# Recognition of a YdbL family protein by a nanobody

Target, a YdbL family protein from Entomomonas: MNLRKAITMSLLAATLSLPVAAMNLNEAMSALGQAKASGQVGEMANGYLGIVKNEGNAAVITQLINDARKKEYQNLAKKNGITLNDVEVMAGQKAQEKTPAGQYINVGGKWQKK

Starting binder, a 118-residue nanobody: QVQLQESGGGLVQAGGSLRLSCAASGYIRSIAKRGWYRQAPGKEREFVAAIYISGRIKYADSVKGRFTISRDNAKNTVYLQMNSLKPEDTAVYYCAALVWDAEITRYWGQGTQVTVSS

This is the structural model for those sequences.
Amino acid sequence: MNLRKAITMSLLAATLSLPVAAMNLNEAMSALGQAKASGQVGEMANGYLGIVKNEGNAAVITQLINDARKKEYQNLAKKNGITLNDVEVMAGQKAQEKTPAGQYINVGGKWQKK
Amino acid sequence: QVQLQESGGGLVQAGGSLRLSCAASGYIRSIAKRGWYRQAPGKEREFVAAIYISGRIKYADSVKGRFTISRDNAKNTVYLQMNSLKPEDTAVYYCAALVWDAEITRYWGQGTQVTVSS
Repeated sequence: MNLRKAITMSLLAATLSLPVAAMNLNEAMSALGQAKASGQVGEMANGYLGIVKNEGNAAVITQLINDARKKEYQNLAKKNGITLNDVEVMAGQKAQEKTPAGQYINVGGKWQKK
Repeated sequence: QVQLQESGGGLVQAGGSLRLSCAASGYIRSIAKRGWYRQAPGKEREFVAAIYISGRIKYADSVKGRFTISRDNAKNTVYLQMNSLKPEDTAVYYCAALVWDAEITRYWGQGTQVTVSS
């Protein structure tokens, strides 16, 4: 096997280890509206997204947005002299109240359409 | 903006009871947490009790079992029932609200004096 053929096979094998970061936060934020509208994700009472139907990019969108939300909630808690849990409960109330008709919220552990 | 008005303070003998009220008015749609704080002369303002929009309640250790926070959502009013009062409960009691609309904002009432005589 010549050196060029071995290098090509190594590059192909390296492409089999594609990183999980195929979507970044900006892409998740852009996709969130459609993921909510299609019933894939919804708003939980604790201020985080949950998966309603695990299709397409629902899981990766949820993870990226929730990680970003947690960092934001931590900063808001520190800035305002309140607990992280205070911010999470307040954010959950606000997010569920703002959810349009036909999109999902979790109430008492159950998904329901607004 | 939210306005808070306390009432129900006064002079009471040790072992007695008082009930404080805090009426909220103005833009009250986004109130997420209501609470009571107190400040004795020469001391910093300290937490007493809070009730969240969810109904979750928290008390300072010094008042647990003696004080009860409650609410009447139809009147936009929270209450503090204070039983078994002690001279060390003497303070100005402030109502507070946390509101989250565009930003998180804390609003305070003007305060009501509670004096517990021995």

Residues are numbered sequentially along each chain, without an antibody numbering scheme. The target site ran from helical L76 and N80, through a loop at G81, I82 and T83, into a helix with nonpolar V87, V89, M90 and A91 between acidic D86 and basic K94.

All three of the nanobody's binding loops took part at the start. In CDR1, R29 and K33 formed salt bridges with target E97 and D86, respectively, and A32 rested on target M90. In CDR2, Y52 lay against target D86 and hydrogen-bonded to it. In CDR3, W100 covered target L76, V87, M90, A91 and K94, while D101 made a backbone hydrogen bond with K94. Binder L98 met target I82, and binder I104 met target N80, I82 and M90.

Every structure and effect on binding described here was computed rather than measured. All swaps were in the binder, and each trial began from the best design so far, called the parent sequence.

## Trial 1: I53V

All told, the I53V variant was predicted to bind the target more weakly. Binder I53 had only grazed target Q93, yet removing one carbon left the nanobody without a reliable placement. So marginal a contact did not explain the loss, and the parent sequence stayed.

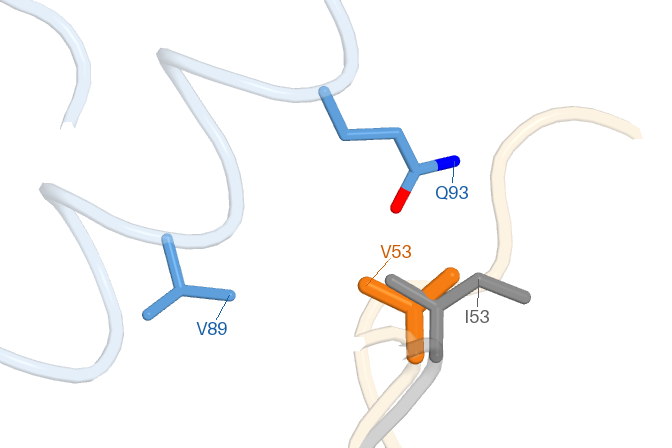
I53V laid onto the earlier pose near target V89 and Q93, with the old side chain gray, the new one orange and target residues blue. These views use one predicted model apiece and draw its polar contacts as dashes; the text follows the consensus of the predictions, so the two can differ.

## Trial 2: R29N+A32L

Predicted binding after R29N+A32L was stronger, and this variant became the parent sequence. Binder N29 gave up the salt bridge to target E97 and merely brushed the surface, while L32 reached target I82 as well as M90.

The nanobody also shifted. Its S30 and I53 settled against target M90, its R56 formed a salt bridge with target D86, and its L98 eased away from target I82. Fuller coverage of nonpolar surface plausibly helped, although neither swap was tested alone.

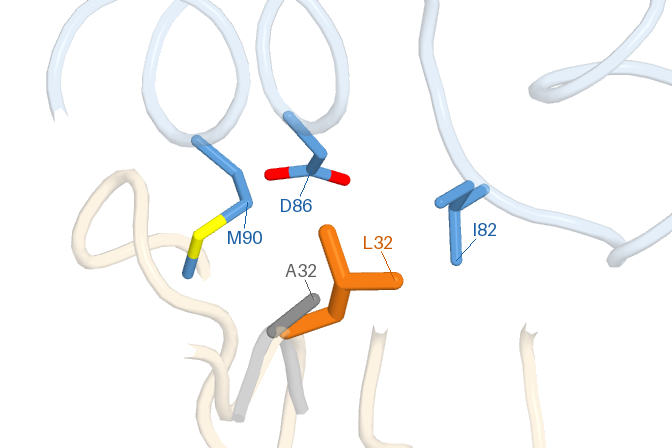
A32L beside target I82, D86 and M90, with the old binder laid onto the new pose.

## Trial 3: L32F

The L32F variant's predicted affinity for the target decreased sharply. Leucine had fitted against target I82 and M90, whereas phenylalanine yielded no dependable complex. Both are hydrophobic, so the larger, rigid ring probably suited the space poorly. L32 was kept.

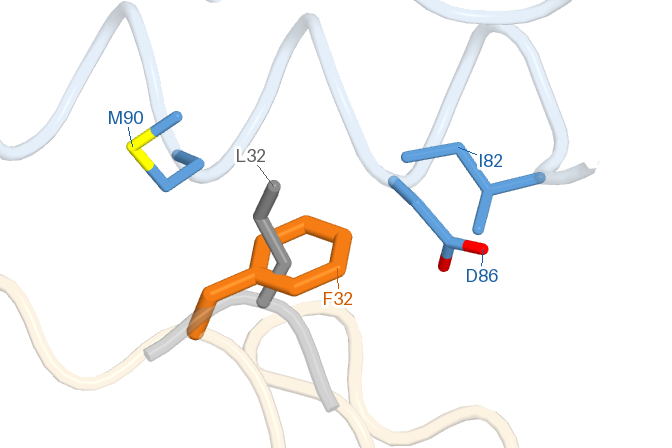
L32F with target I82, D86 and M90.

## Trial 4: Y52R+I53W

All told, the Y52R+I53W variant was expected to bind far more weakly, and it was dropped. Binder Y52 had lain against target I82 and D86, and binder I53 against target D86, V89 and M90. Arginine can pair with aspartate, but no credible binding arrangement emerged. Crowding by tryptophan or loss of the tyrosine ring could have been responsible.

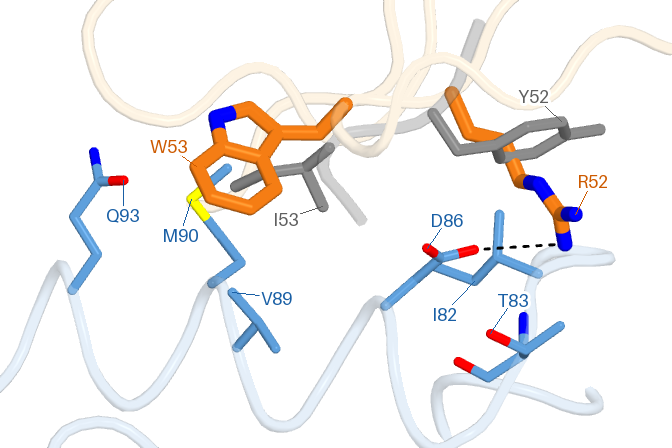
Y52R+I53W with target I82, T83, D86, V89, M90 and Q93.

## Trial 5: Y52V+W100D+D101Q

Computed binding after Y52V+W100D+D101Q was much weaker, leaving the parent sequence in place. Binder W100 had spanned the patch from target L76 to K94, with a backbone hydrogen bond to K94, which binder D101 only skimmed. The variant could not be placed with confidence. Putting a small, charged aspartate over largely nonpolar surface was a likely cost, though inseparable from the other swaps.

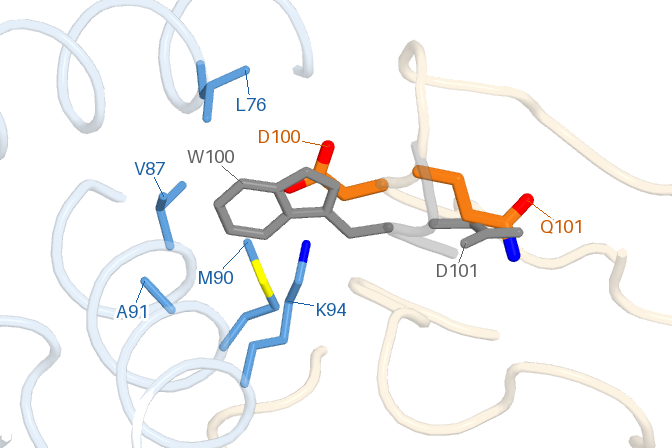
W100D+D101Q with target L76, V87, M90, A91 and K94.

## Trial 6: Y52W

The Y52W variant's modelled affinity fell steeply, and the swap was discarded. Tyrosine's contacts with target I82 and D86 gave way to an uncertain pose. Aromatic character was evidently not enough, and the fused rings may have been too broad for this spot.

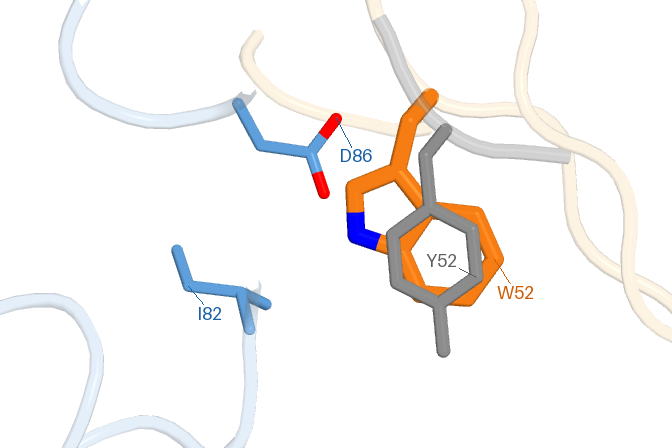
Y52W with target I82 and D86.

## Trial 7: L98Y

All told, the L98Y variant was predicted to bind more weakly, so L98 remained. This leucine had made only glancing contact with target N80 and I82. A longer side chain might have closed the gap, but tyrosine produced no well-defined complex, perhaps because its ring needed more room than was available.

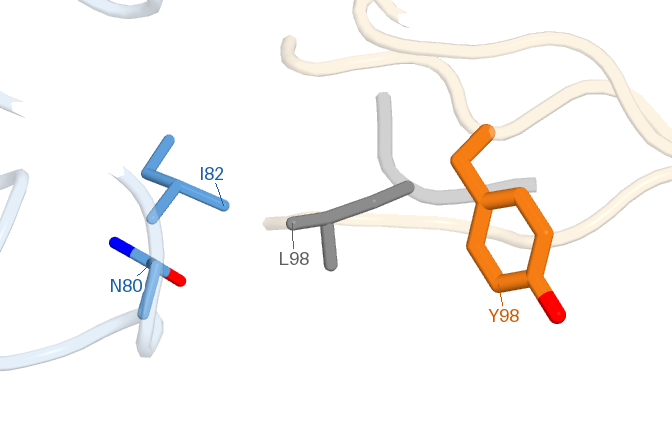
L98Y with target N80 and I82.

## Trial 8: Y27I+L32Y+I104E

Predicted binding after Y27I+L32Y+I104E was weaker, and none of the swaps was kept. Binder Y27 had lacked a steady partner, while L32 had leaned on target I82 and M90, and binder I104 on target N80. The variant's placement was unreliable. A ring at position 32 echoed trial 3, although this loss was smaller and either accompanying swap could have contributed.

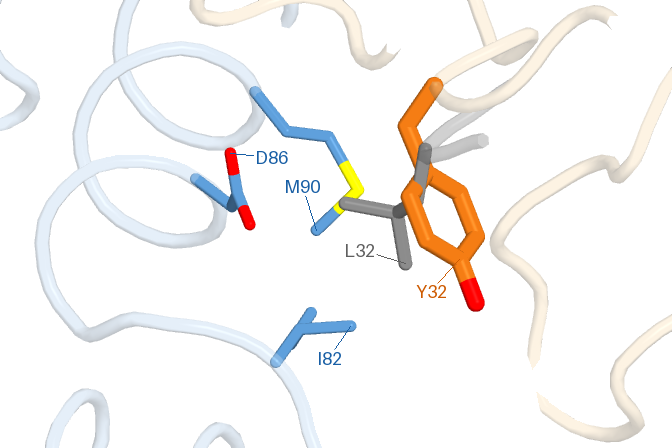
L32Y with target I82, D86 and M90.

## Trial 9: Y52F

The Y52F variant's computed affinity was roughly maintained. Phenylalanine met target I82 and D86 as tyrosine had, suggesting that the hydroxyl added little in this pose. Elsewhere, binder I104 gained contact with target L76, and binder S30 lost its packing against target M90. The parent sequence kept Y52.

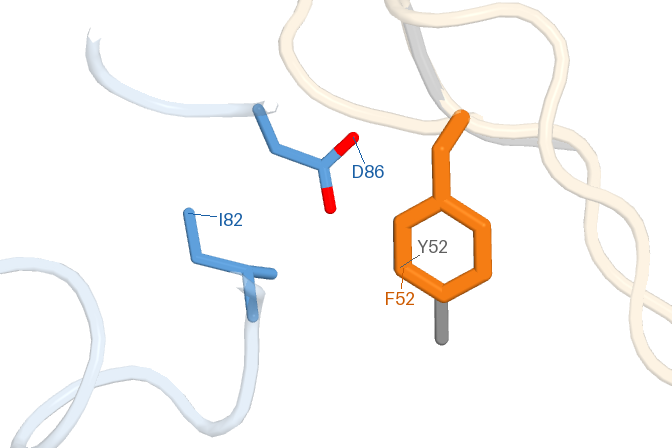
Y52F with target I82 and D86.

## Trial 10: Y52V+S54A+I104E

All told, the Y52V+S54A+I104E variant was expected to bind much more weakly, and it was set aside. The swaps removed the ring beside target I82 and D86, deleted a hydroxyl that hydrogen-bonded to D86, and put a charge where isoleucine had met target N80. No trustworthy pose remained, and the loss could not be assigned to one swap.

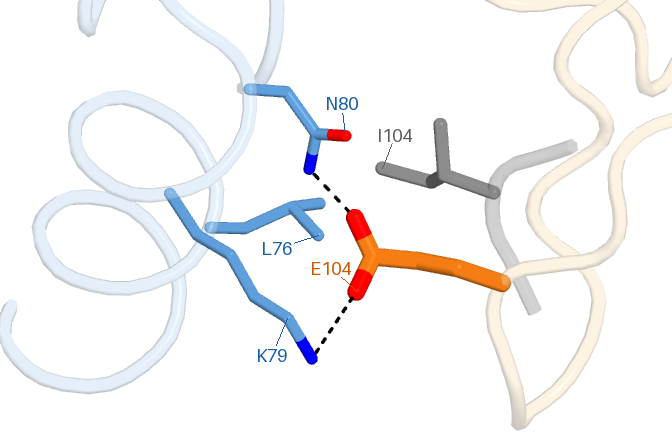
I104E with target L76, K79 and N80.

## Trial 11: I104N

Modelled binding after I104N was weaker, so I104 was retained. Asparagine scarcely reached target N80, against which isoleucine had packed. Binder N29 gained contacts with target Q93 and E97, and binder S30 a hydrogen bond to target K94. However, binder S30, Y52 and I53 lost packing against target M90, I82 and D86, respectively. The new polar contacts apparently did not repay the looser fit.

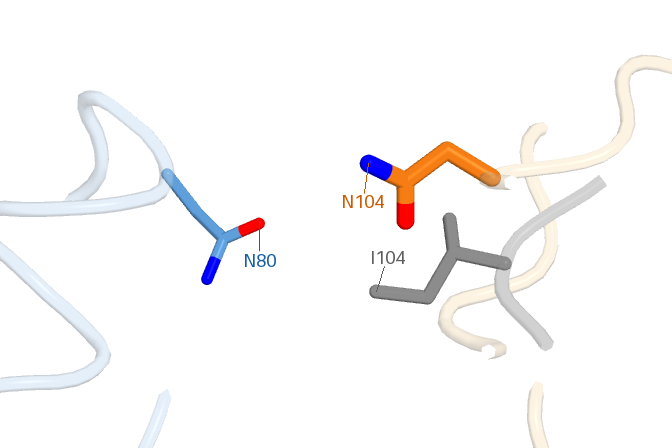
I104N beside target N80, with the old binder laid onto the new pose.

## Trial 12: Y27F

The Y27F variant's predicted affinity was essentially maintained. Neither ring held a lasting contact with the target, so removing the hydroxyl presumably cost the interface nothing. The parent sequence was unchanged.

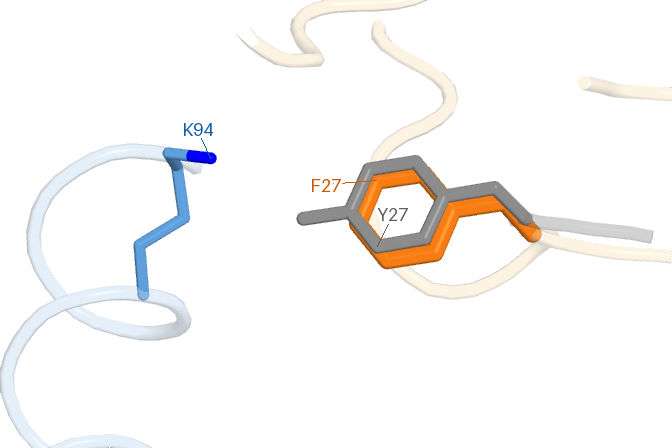
Y27F with target K94.

## Trial 13: Y52S

All told, the Y52S variant was predicted to bind more strongly, and it became the parent sequence. Serine replaced the ring's packing against target I82 and D86 with a hydrogen bond to D86. Binder S54 added a backbone hydrogen bond to the same aspartate, and binder K33 came to rest on target I82. Binder R56 lost its salt bridge with target D86, and binder S30 its packing against target M90.

A short hydroxyl side chain is a good donor to a carboxylate, and it may have let CDR2 settle more closely around the aspartate. The similarly small valine, tried only in combinations, had offered no such donor.

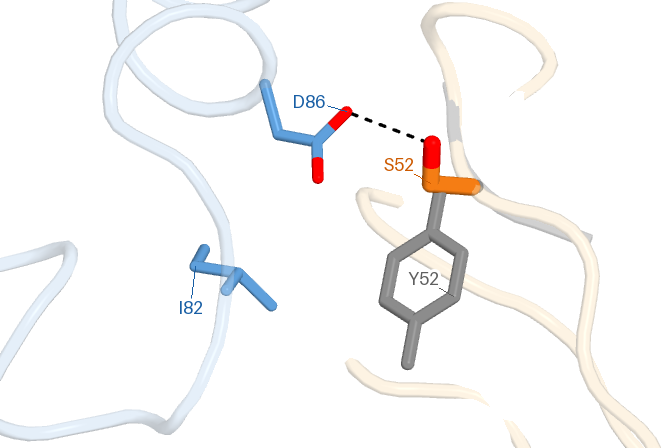
Y52S with target I82 and D86.

## Trial 14: S54T

Computed binding after S54T was stronger, and the swap joined the parent sequence. Threonine preserved both the side-chain and backbone hydrogen bonds to target D86 while adding packing against target N85, D86 and V89. Its extra methyl group probably filled space along the helix without disturbing the hydroxyl.

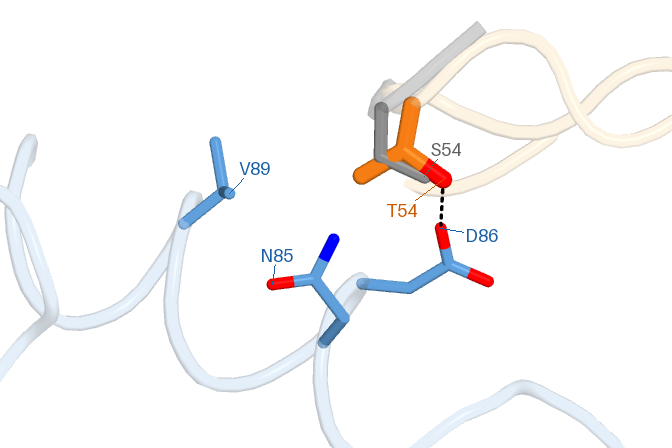
S54T with target N85, D86 and V89.

## Trial 15: G55D

The G55D variant's expected affinity was about the same, and G55 stayed. Neither glycine nor aspartate engaged the target consistently, which may be why a negative charge was tolerated right beside binder T54.

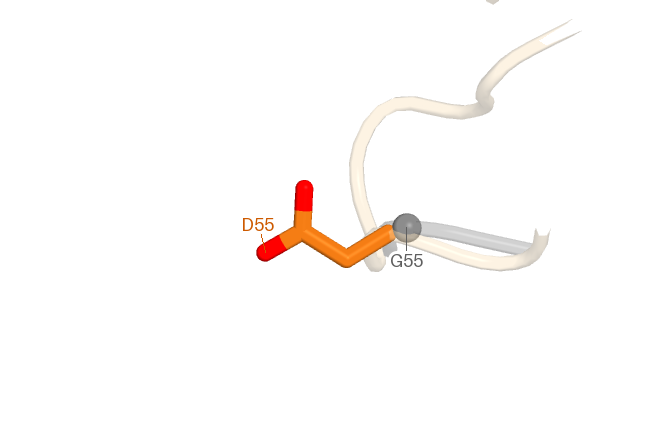
G55D, with no target residue close enough to be drawn.

## Trial 16: S52H

All told, the S52H variant was predicted to bind far more weakly, so S52 was kept. Serine had hydrogen-bonded to target D86, whereas histidine gave no convincing complex. Size alone was an incomplete explanation, since tyrosine and phenylalanine had been accommodated earlier. Histidine perhaps reproduced neither their packing nor serine's bonding geometry.

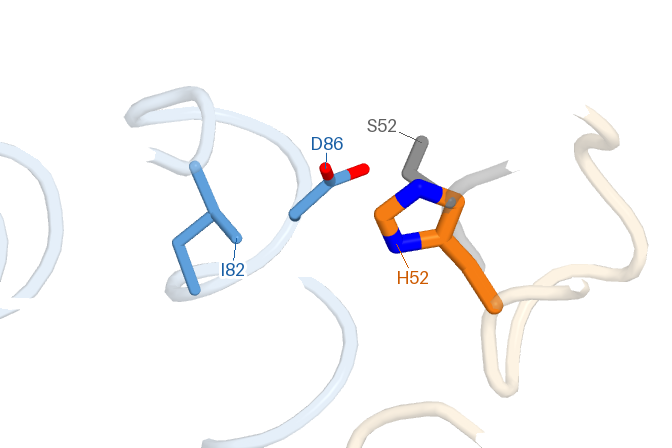
S52H with target I82 and D86.

## Trial 17: I28T+D101L+R106T

Predicted binding after I28T+D101L+R106T was stronger, and all three swaps entered the parent sequence. Binder positions 28 and 106 had no stable target contact before or after, and L101 only brushed target K94, as D101 had. The contacts did not explain the gain, and no single swap could be credited.

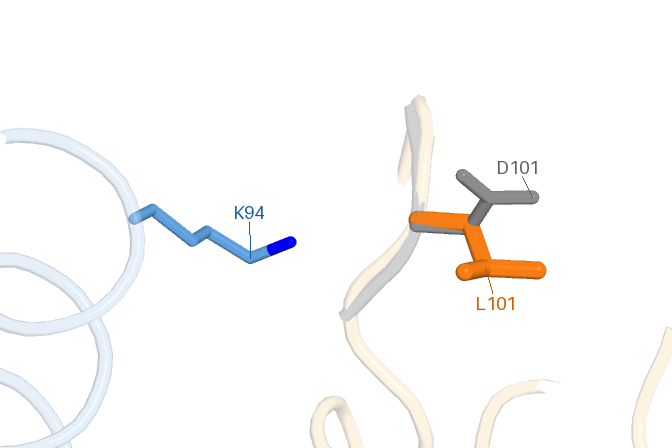
D101L with target K94.

## Trial 18: K58T

The K58T variant's modelled affinity was broadly maintained. Neither side chain made a persistent target contact, suggesting that this positive charge mattered little to recognition. The swap was not carried forward.

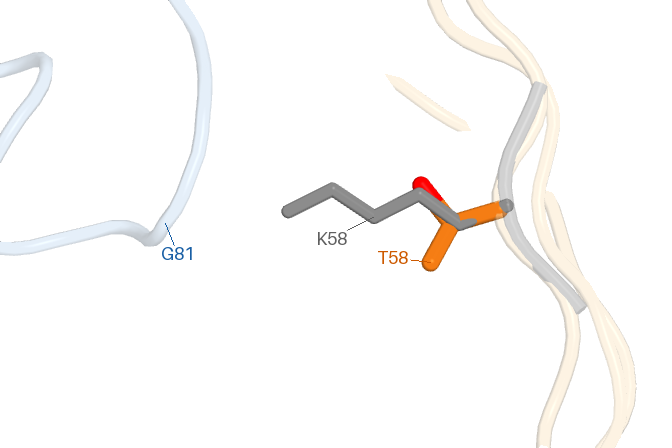
K58T with target G81.

## The final design

The best design came from trial 17 and carried I28T+R29N+A32L+Y52S+S54T+D101L+R106T. It was predicted to bind far more strongly than the starting nanobody, with a confidently modelled interface.

Final sequence: QVQLQESGGGLVQAGGSLRLSCAASGYTNSILKRGWYRQAPGKEREFVAAISITGRIKYADSVKGRFTISRDNAKNTVYLQMNSLKPEDTAVYYCAALVWLAEITTYWGQGTQVTVSS

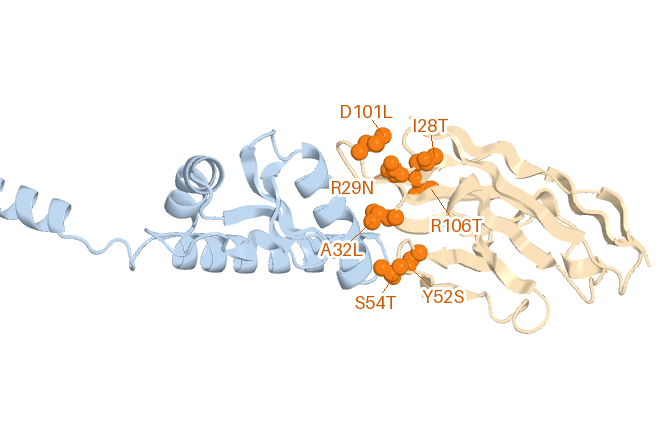
The whole final complex, with the target pale blue, the binder pale orange and side chains that differ from the start as orange spheres.

## What this target wants from a binder

Around target D86, the predictions favored small hydrogen-bond donors: serine at binder position 52 and threonine at 54, the latter also packing against target N85 and V89. Between them, they favored isoleucine at 53, which lay across target D86, V89 and M90.

On the nonpolar surface, they favored leucine at binder position 32 against target I82 and M90, leucine at 98 against target I82, and isoleucine at 104 against target L76 and N80. Binder W100 supplied a broad aromatic face over target L76, V87, M90, A91 and K94, although it was never swapped alone. Binder K33 and R56 completed the interface at target I82 and T83, respectively.

The predictions disfavored phenylalanine at binder position 32, tryptophan or histidine at 52, valine at 53, tyrosine at 98 and asparagine at 104. Acidic residues at 100 and 104 were also suspect, though tested only in combinations. Single swaps at 27, 55 and 58 made little difference, while T28, L101 and T106 were favored as a group despite making almost no contact with the target.